Sequence changes in a minibinder against a Pelagicoccus N-acetyltransferase

Target, an N-acetyltransferase from Pelagicoccus (possibly one domain of it): MNNSPVPVLHDAAACKFYTDDGAYLLYSRESDILRIEHVFVPDHLRGQSLAAHLVKQAVAYSDSIGTKVRPICSYAKAFLERSPELHKSIVAPSPPGTPQSDFAGQT

Starting binder: SSEEEIAEEARKTMRELLEKMKKQAEKSGSPAAKSALKSIESALRILENIKGMSAEEIKKKFGDELLDAVEGLEDEDVEKIFSALSKLTS

Modelled complex:
């Protein structure tokens, strides 16, 4: 049976995965890490696993370009923690206290 | 402050958040909001019977329902819900 999820479009210039219905995921690049920054699903589309689908697409894209995913937003973090088949594609979020300057390096 | 008090407070927090989400979904009135309501109502039913569940059953069954229920919520609210889940299973 051909069960296709809602089509997810990718605007690489905007670092955005989205659907025609207005759901989207924003990411950023940090060297070889793809950071999932935000996932938005309109209220009338909630409960259809669109957020999970968007996160999966971002992980697949990250794999295709040789990066690892760092989930920043809480939904992506919770979803990926509960998706053990994806753990090889993921890094833990870096703590914000790892700076290069003398004043910020007091951790 | 015992483990029972921590679990009870986590349950109350979870119920309050889920009820708020339910009211918001009901206000929407859209057909897709009906799917969100189903997930939220399922999570509330599990929460009402949670004392009869093992920690492992809570982690698996309730956690999956919560992921569906929190789809599209603000980051802070998602974090609060999954923090509360952790306290219920510790």
């Amino acid at each position: 049976m051909n069960n296709s999820p809602v089509p997810v479009l990718h605007d690489a210039a905007a670092c955005k995965f989205y659907t025609d219905d207005g759901a989207y995921l924003l990411y950023s690049r940090e060297s070889d890490i793809l950071r999932i920054e935000h996932v938005f699903v309109p209220d009338h589309l909630r409960g259809q696993s669109l957020a999970a689908h968007l996160v999966k697409q971002a992980v697949a894209y990250s794999d295709s370009i040789g990066t690892k995913v760092r989930p920043i937003c809480s939904y992506a973090k919770a979803f990926l923690e509960r998706s053990p088949e994806l753990h090889k594609s993921i890094v833990a979020p870096s703590p914000p206290g790892t700076p290069q300057s003398d004043f910020a390096g007091q951790t | 402050s015992s483990e029972e008090e921590i679990a009870e407070e986590a349950r109350k927090t979870m119920r309050e958040l889920l009820e708020k989400m339910k009211k918001q979904a009901e206000k929407s009135g859209s057909p897709a909001a009906k799917s969100a309501l189903k997930s939220i109502e399922s999570a509330l039913r599990i929460l009402e019977n949670i004392k009869g569940m093992s920690a492992e059953e809570i982690k698996k069954k309730f956690g999956d329902e919560l992921l569906d229920a929190v789809e599209g919520l603000e980051d802070e609210d998602v974090e609060k819900i999954f923090s509360a889940l952790s306290k219920l299973t510790s």

Every structure and outcome described here was computed, and none comes from a binding measurement.

Variant 1. S35D+D64Y ranked worse than the starting binder, which served as the parent sequence. In the parent, S35 on the binder's second helix lay against target G47, and D64 on its third helix formed a salt bridge with target R82. Aspartate brought a charge to the first spot, while tyrosine removed one from the second. The variant could not be placed reliably on the target, so either change could have been responsible.

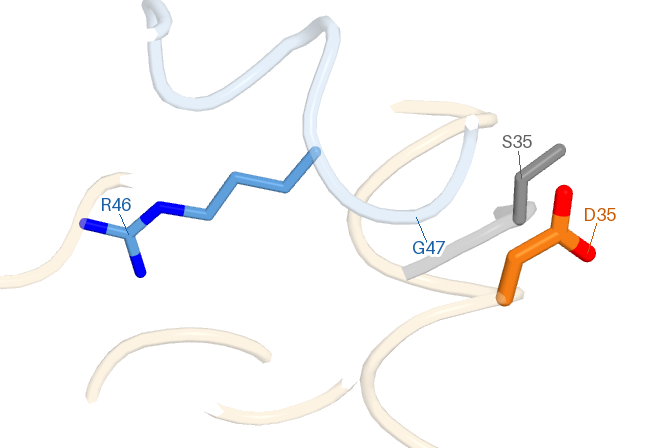
S35D beside target R46 and G47, with the old side chain in gray, the new one in orange and target residues in blue. Here and below, any dashes link polar atoms that lie close in one sampled model; the description keeps to bonds found in a majority of the models.

Variant 2. Q24A+G72V was predicted to destabilize the complex greatly. Q24, on the binder's first helix, had no consistent contact with the target, and G72, in the loop between its third and fourth helices, only grazed target V41. The modelled binding mode became uncertain. That loop may need the flexibility or small size of glycine, though the contacts alone did not explain the drop.

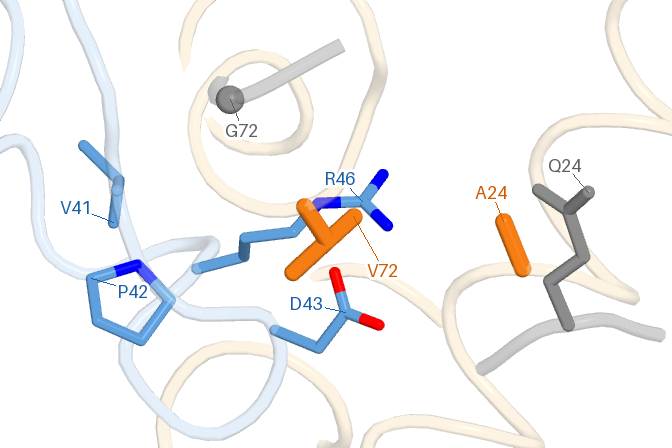
Q24A+G72V overlaid on the parent's pose, near target V41, P42, D43 and R46.

Variant 3. E71D+E79D ranked far worse. The binder's loop residue E71 had hydrogen-bonded to the target backbone from G47 through A51, where a loop runs into a helix, and had rested against target S49 and A51. Binder E79, on the fourth helix, only brushed target S74. Both changes kept the charge but shortened the side chain, and no dependable pose emerged. Backbone hydrogen bonds are sensitive to geometry, so this parent may have held the shorter acid at 71 poorly.

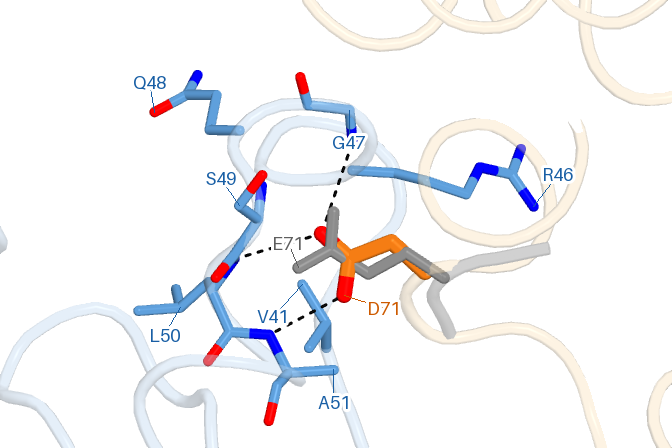
E71D with target V41 and the stretch from R46 to A51.

Variant 4. With D64N+E79I, the design ranked worse and its placement was unclear. Asparagine is about the size of aspartate but is neutral, so binder position 64 could no longer form a salt bridge with target R82. That was a plausible cost, although it could not be separated from putting a hydrophobic isoleucine at binder position 79, on the edge of the interface.

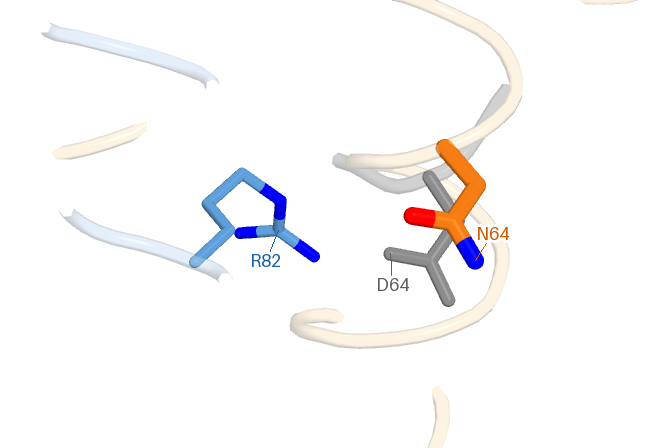
D64N next to target R82.

Variant 5. E71D+G72S ranked far below the parent sequence. It shortened the binder acid that gripped the target's G47 to A51 backbone and replaced the adjacent glycine, which had been close to target V41. No trustworthy pose was obtained. Even a small serine restricts a loop more than glycine does, so the two changes together may have misaligned the acid.

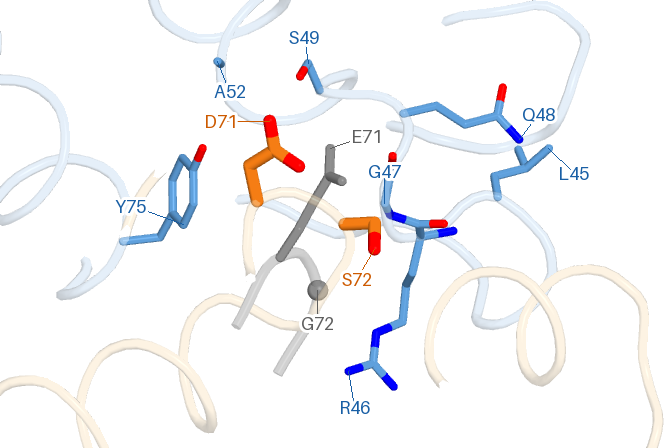
E71D+G72S overlaid on the parent's pose, with target L45 to S49, A52 and Y75.

Variant 6. For I40S+D64Y, the prediction was a strongly destabilized complex with no clear binding mode. Tyrosine again removed the binder's charge partner for target R82. Binder I40, on the second helix, had made only marginal contact with target R46. The drop was larger than when D64Y was paired with S35D, perhaps because a small polar serine supported the binder's own fold less well than isoleucine.

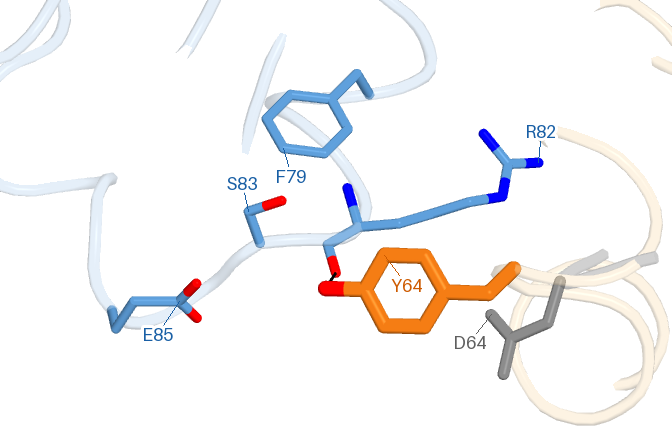
D64Y among target F79, R82, S83 and E85.

Variant 7. G63A+V70L ranked worse. Both positions lie on the binder's third helix, where G63 had sat at the edge of contact with target R82 and V70 had leaned on the ring of target Y75. Each change added nonpolar bulk, and the pose became uncertain. The helix may lie too close to the target to accept larger side chains at one or both places.

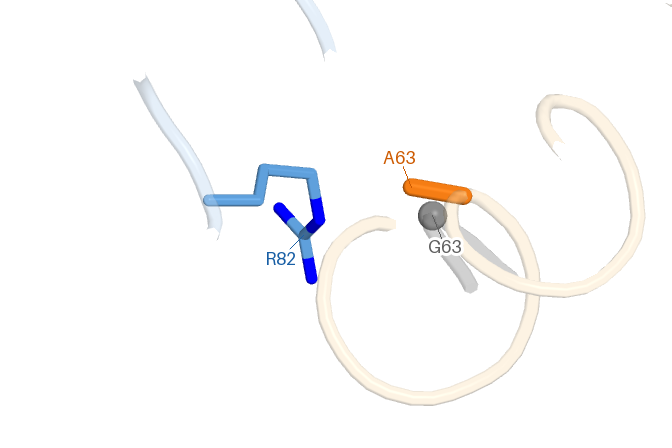
G63A near target R82.

Variant 8. D64S+E79L was predicted to destabilize the complex, and it could not be positioned with confidence. Serine at binder position 64 offered target R82 no negative charge, while leucine replaced the peripheral binder acid near target S74. Tyrosine, asparagine and serine at 64 had now all accompanied a lower rank. This suggested that the salt bridge mattered, though a second change was present each time.

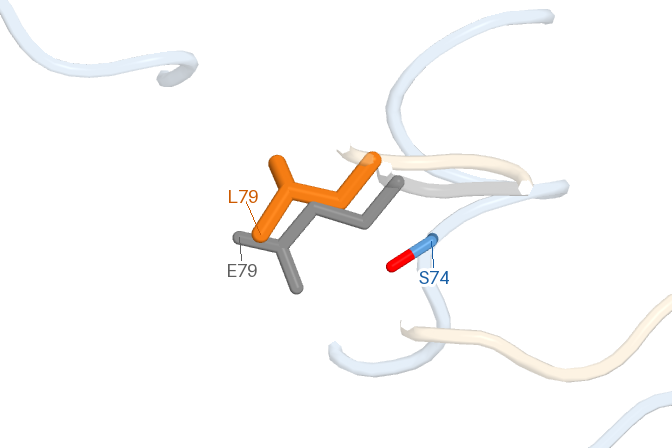
E79L beside target S74.

Variant 9. K60A+V78A ranked much worse, without a well-defined pose. Binder K60, on the third helix, had hydrogen-bonded to target R82 through its backbone, which alanine could in principle still do. Binder V78, on the fourth helix, had pressed its side chain against target S74. Trimming that valine probably gave up useful packing, but a role for the lysine side chain could not be excluded.

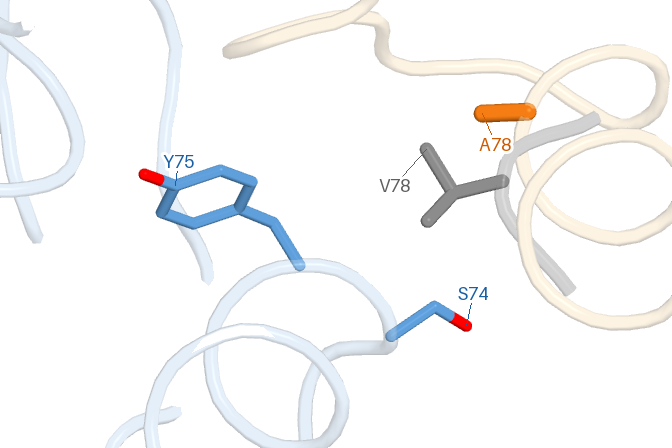
V78A facing target S74 and Y75.

Variant 10. The pair K59Y+K60R ranked below the parent sequence. Both binder lysines had reached target R82 through backbone hydrogen bonds, so neither side chain had a direct role in those bonds. The variant's pose was unreliable, and the old contacts did not explain the result. The bulkier replacements may have disturbed how this part of the third helix sat.

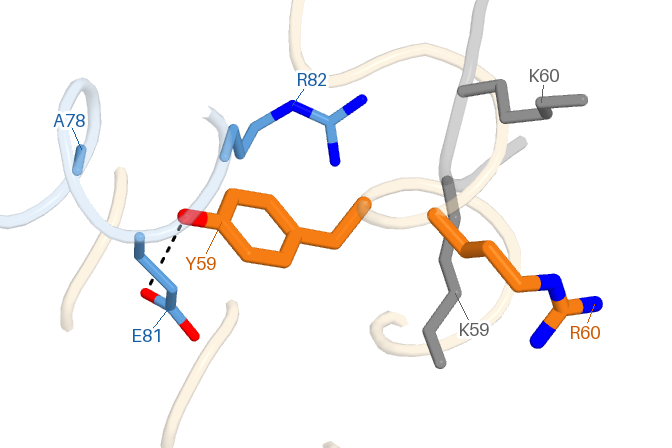
K59Y+K60R near target A78, E81 and R82.

Variant 11. S30N+A32I ranked worse. Binder S30, in the loop before the second helix, had touched target H44, and binder A32, on that helix, had fitted against target H44 and L45. Both replacements were larger, and the binder no longer settled in a convincing position. Small side chains may be what lets this corner approach the target's short helix. None of the changes so far was kept.

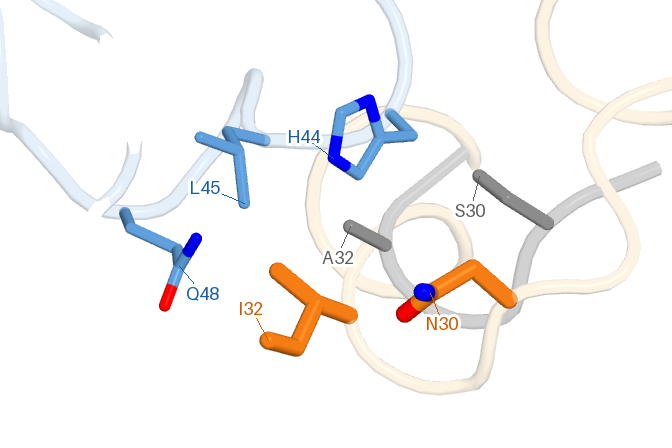
S30N+A32I with target H44, L45 and Q48.

Variant 12. L73Q+D75E ranked far better and became the parent sequence. In the binder's loop, L73 had hardly reached target R46, whereas Q73 lay against it and formed a hydrogen bond. An amide plausibly suits that polar, charged neighbour better than leucine does. On the binder's fourth helix, E75 kept the contacts of D75, packing against target C73 and S74 and hydrogen-bonding to the backbone and side chain of S74.

The interface also shifted elsewhere. Binder A32 gained contact with target Q48, binder E71 with target Y75, and the binder's G63 backbone bonded to target R82. Binder K59 and L67 lost their contacts with R82, and binder A69 lost its backbone bond to target R46. Q73 made the more visible new interaction, but neither change was tested alone.

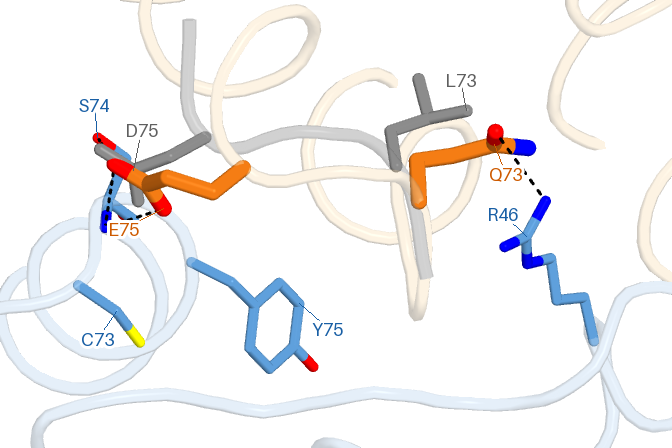
L73Q+D75E with target R46, C73, S74 and Y75.

Variant 13. A36V+E71D ranked far worse than the new parent. Binder E71 had hydrogen-bonded to the backbone of target G47, L50 and A51, but D71 lost those bonds and only rested against target S49. Valine at binder position 36, on the second helix, skimmed target R46 and G47 as alanine had. Binder S35 lost contact with G47 and binder G63 lost its bond to target R82. Binder K59 and K60 gained backbone bonds to R82, and binder V70 gained packing on target Y75. The missing hydrogen bonds at 71 seemed the likeliest cost, possibly because the valine shifted the binder.

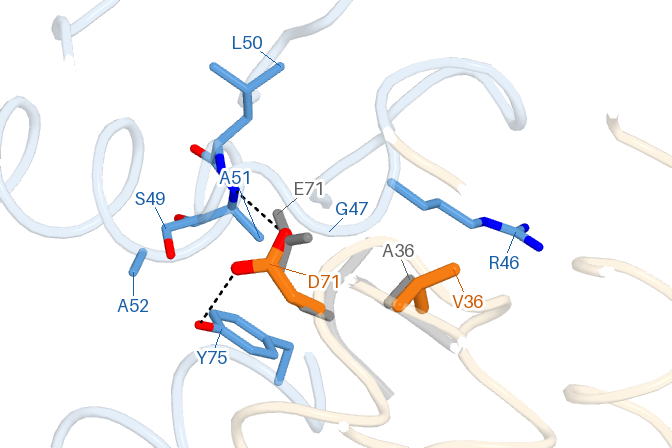
A36V+E71D with target R46, G47, S49 to A52 and Y75.

Variant 14. E71V+V78F was predicted to destabilize the complex severely, leaving the pose unresolved. Valine at binder position 71 has no side-chain oxygen to accept hydrogen bonds from the target backbone. Phenylalanine at binder position 78 put a large ring where valine had fitted against target S74 and Y75. Lost polar bonding, crowding or both could have caused the drop.

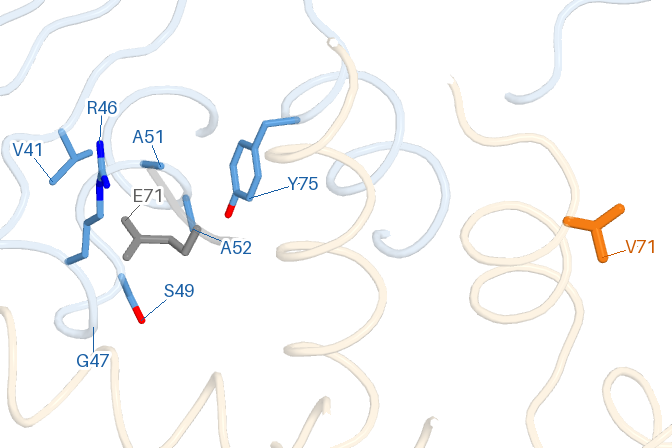
E71V overlaid on the parent's pose, with target V41, R46, G47, S49, A51, A52 and Y75.

Variant 15. E71D+E79K ranked better and was carried forward as the parent sequence. Here binder D71 hydrogen-bonded to the backbone of target L50, A51 and A52, giving up the glutamate's bond to G47. It also bonded to target Y75 and stayed against target S49 and A51. This placed the acid at the start of a target helix, where free backbone NH groups favor a negative charge. Binder K79, like E79, only brushed target S74.

Binder K59 and K60 gained backbone bonds to target R82, and binder V70 gained contact with target Y75, but variant 13 had shared those gains. Since every earlier E71D variant had ranked far worse, aspartate appeared to depend on its surroundings. The lysine may have helped indirectly, although its contacts did not show how.

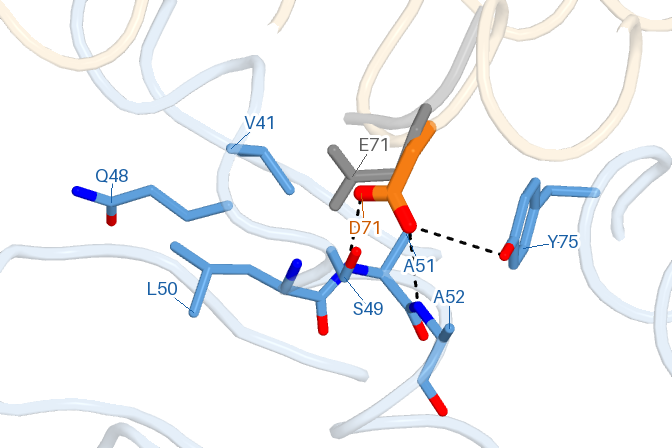
E71D with target V41, Q48 to A52 and Y75.

Variant 16. S28E+V70Y ranked far worse, and no reliable pose was found. Binder S28, on the first helix, had been just within reach of target H44, and glutamate added a negative charge in the neighbourhood of target D43. Tyrosine replaced the compact binder V70 that sat against target Y75. As with leucine in variant 7, extra bulk at 70 may have been hard to accommodate, though neither change there was isolated.

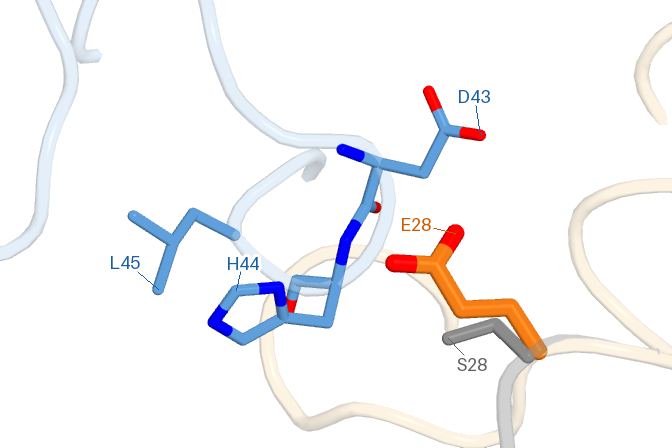
S28E overlaid on the parent's pose, near target D43, H44 and L45.

Variant 17. A36N+S86E ranked worse. Binder N36 packed against target R46 and G47, which alanine had only skimmed, but the neighbouring binder S35 lost its contact with G47. Binder position 86, on the fourth helix, had no stable target contact before or after. The same S35 contact had disappeared with A36V, suggesting that a larger residue at 36 pushes the second helix out of place.

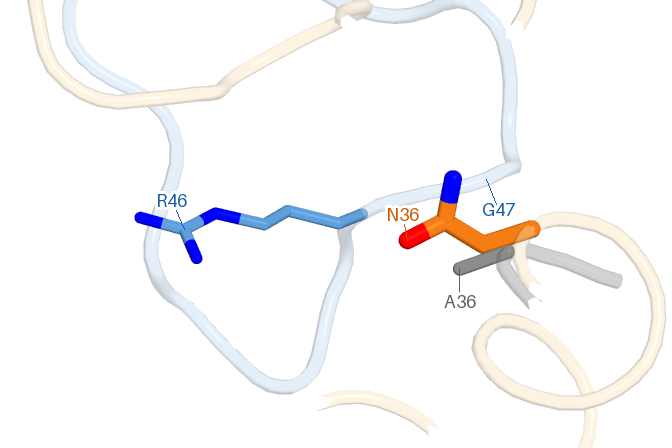
A36N against target R46 and G47.

The best design was variant 15, which carried E71D+L73Q+D75E+E79K. It ranked far better than the starting binder, and its interface was predicted with confidence.

Final binder: SSEEEIAEEARKTMRELLEKMKKQAEKSGSPAAKSALKSIESALRILENIKGMSAEEIKKKFGDELLDAVDGQEEEDVKKIFSALSKLTS

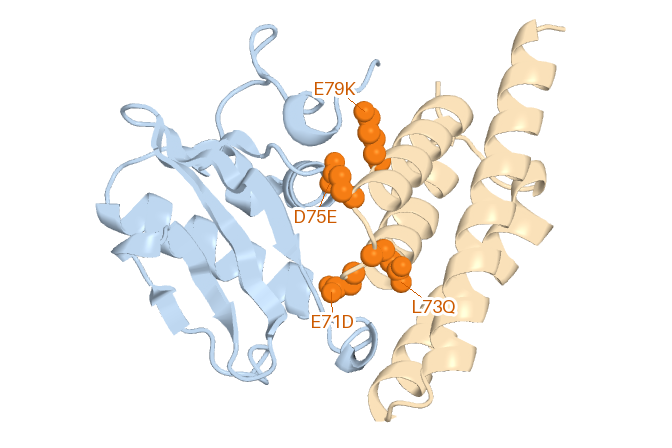
The final complex, with the target in pale blue, the binder in pale orange and the side chains that differ from the start as orange spheres.

The predictions favored a binder that offers acids to the target's exposed backbone. At binder position 71, an acid met the start of the target helix at L50 to A52, with aspartate favored only in the company of Q73, E75 and K79. At binder position 75, glutamate bonded to target S74. The target's arginines called for polar partners: R82 took a salt bridge from binder D64 and backbone bonds from binder K59, K60 and G63. Target R46 engaged binder Q73, the G72 backbone and E74, although that last acid also lay near the like-charged target D43.

Nonpolar packing came from binder L67, V70, V78 and F82 along the target helix bearing Y75, A78 and F79. Small binder residues S30, A32 and S35 fitted the target's H44 to Q48 stretch. Since all changes came in pairs, the cautions are inferences. The predictions argued against neutralizing binder position 64 or 71, replacing G72, resizing V78, or adding bulk at binder positions 30, 32, 36, 63 and 70.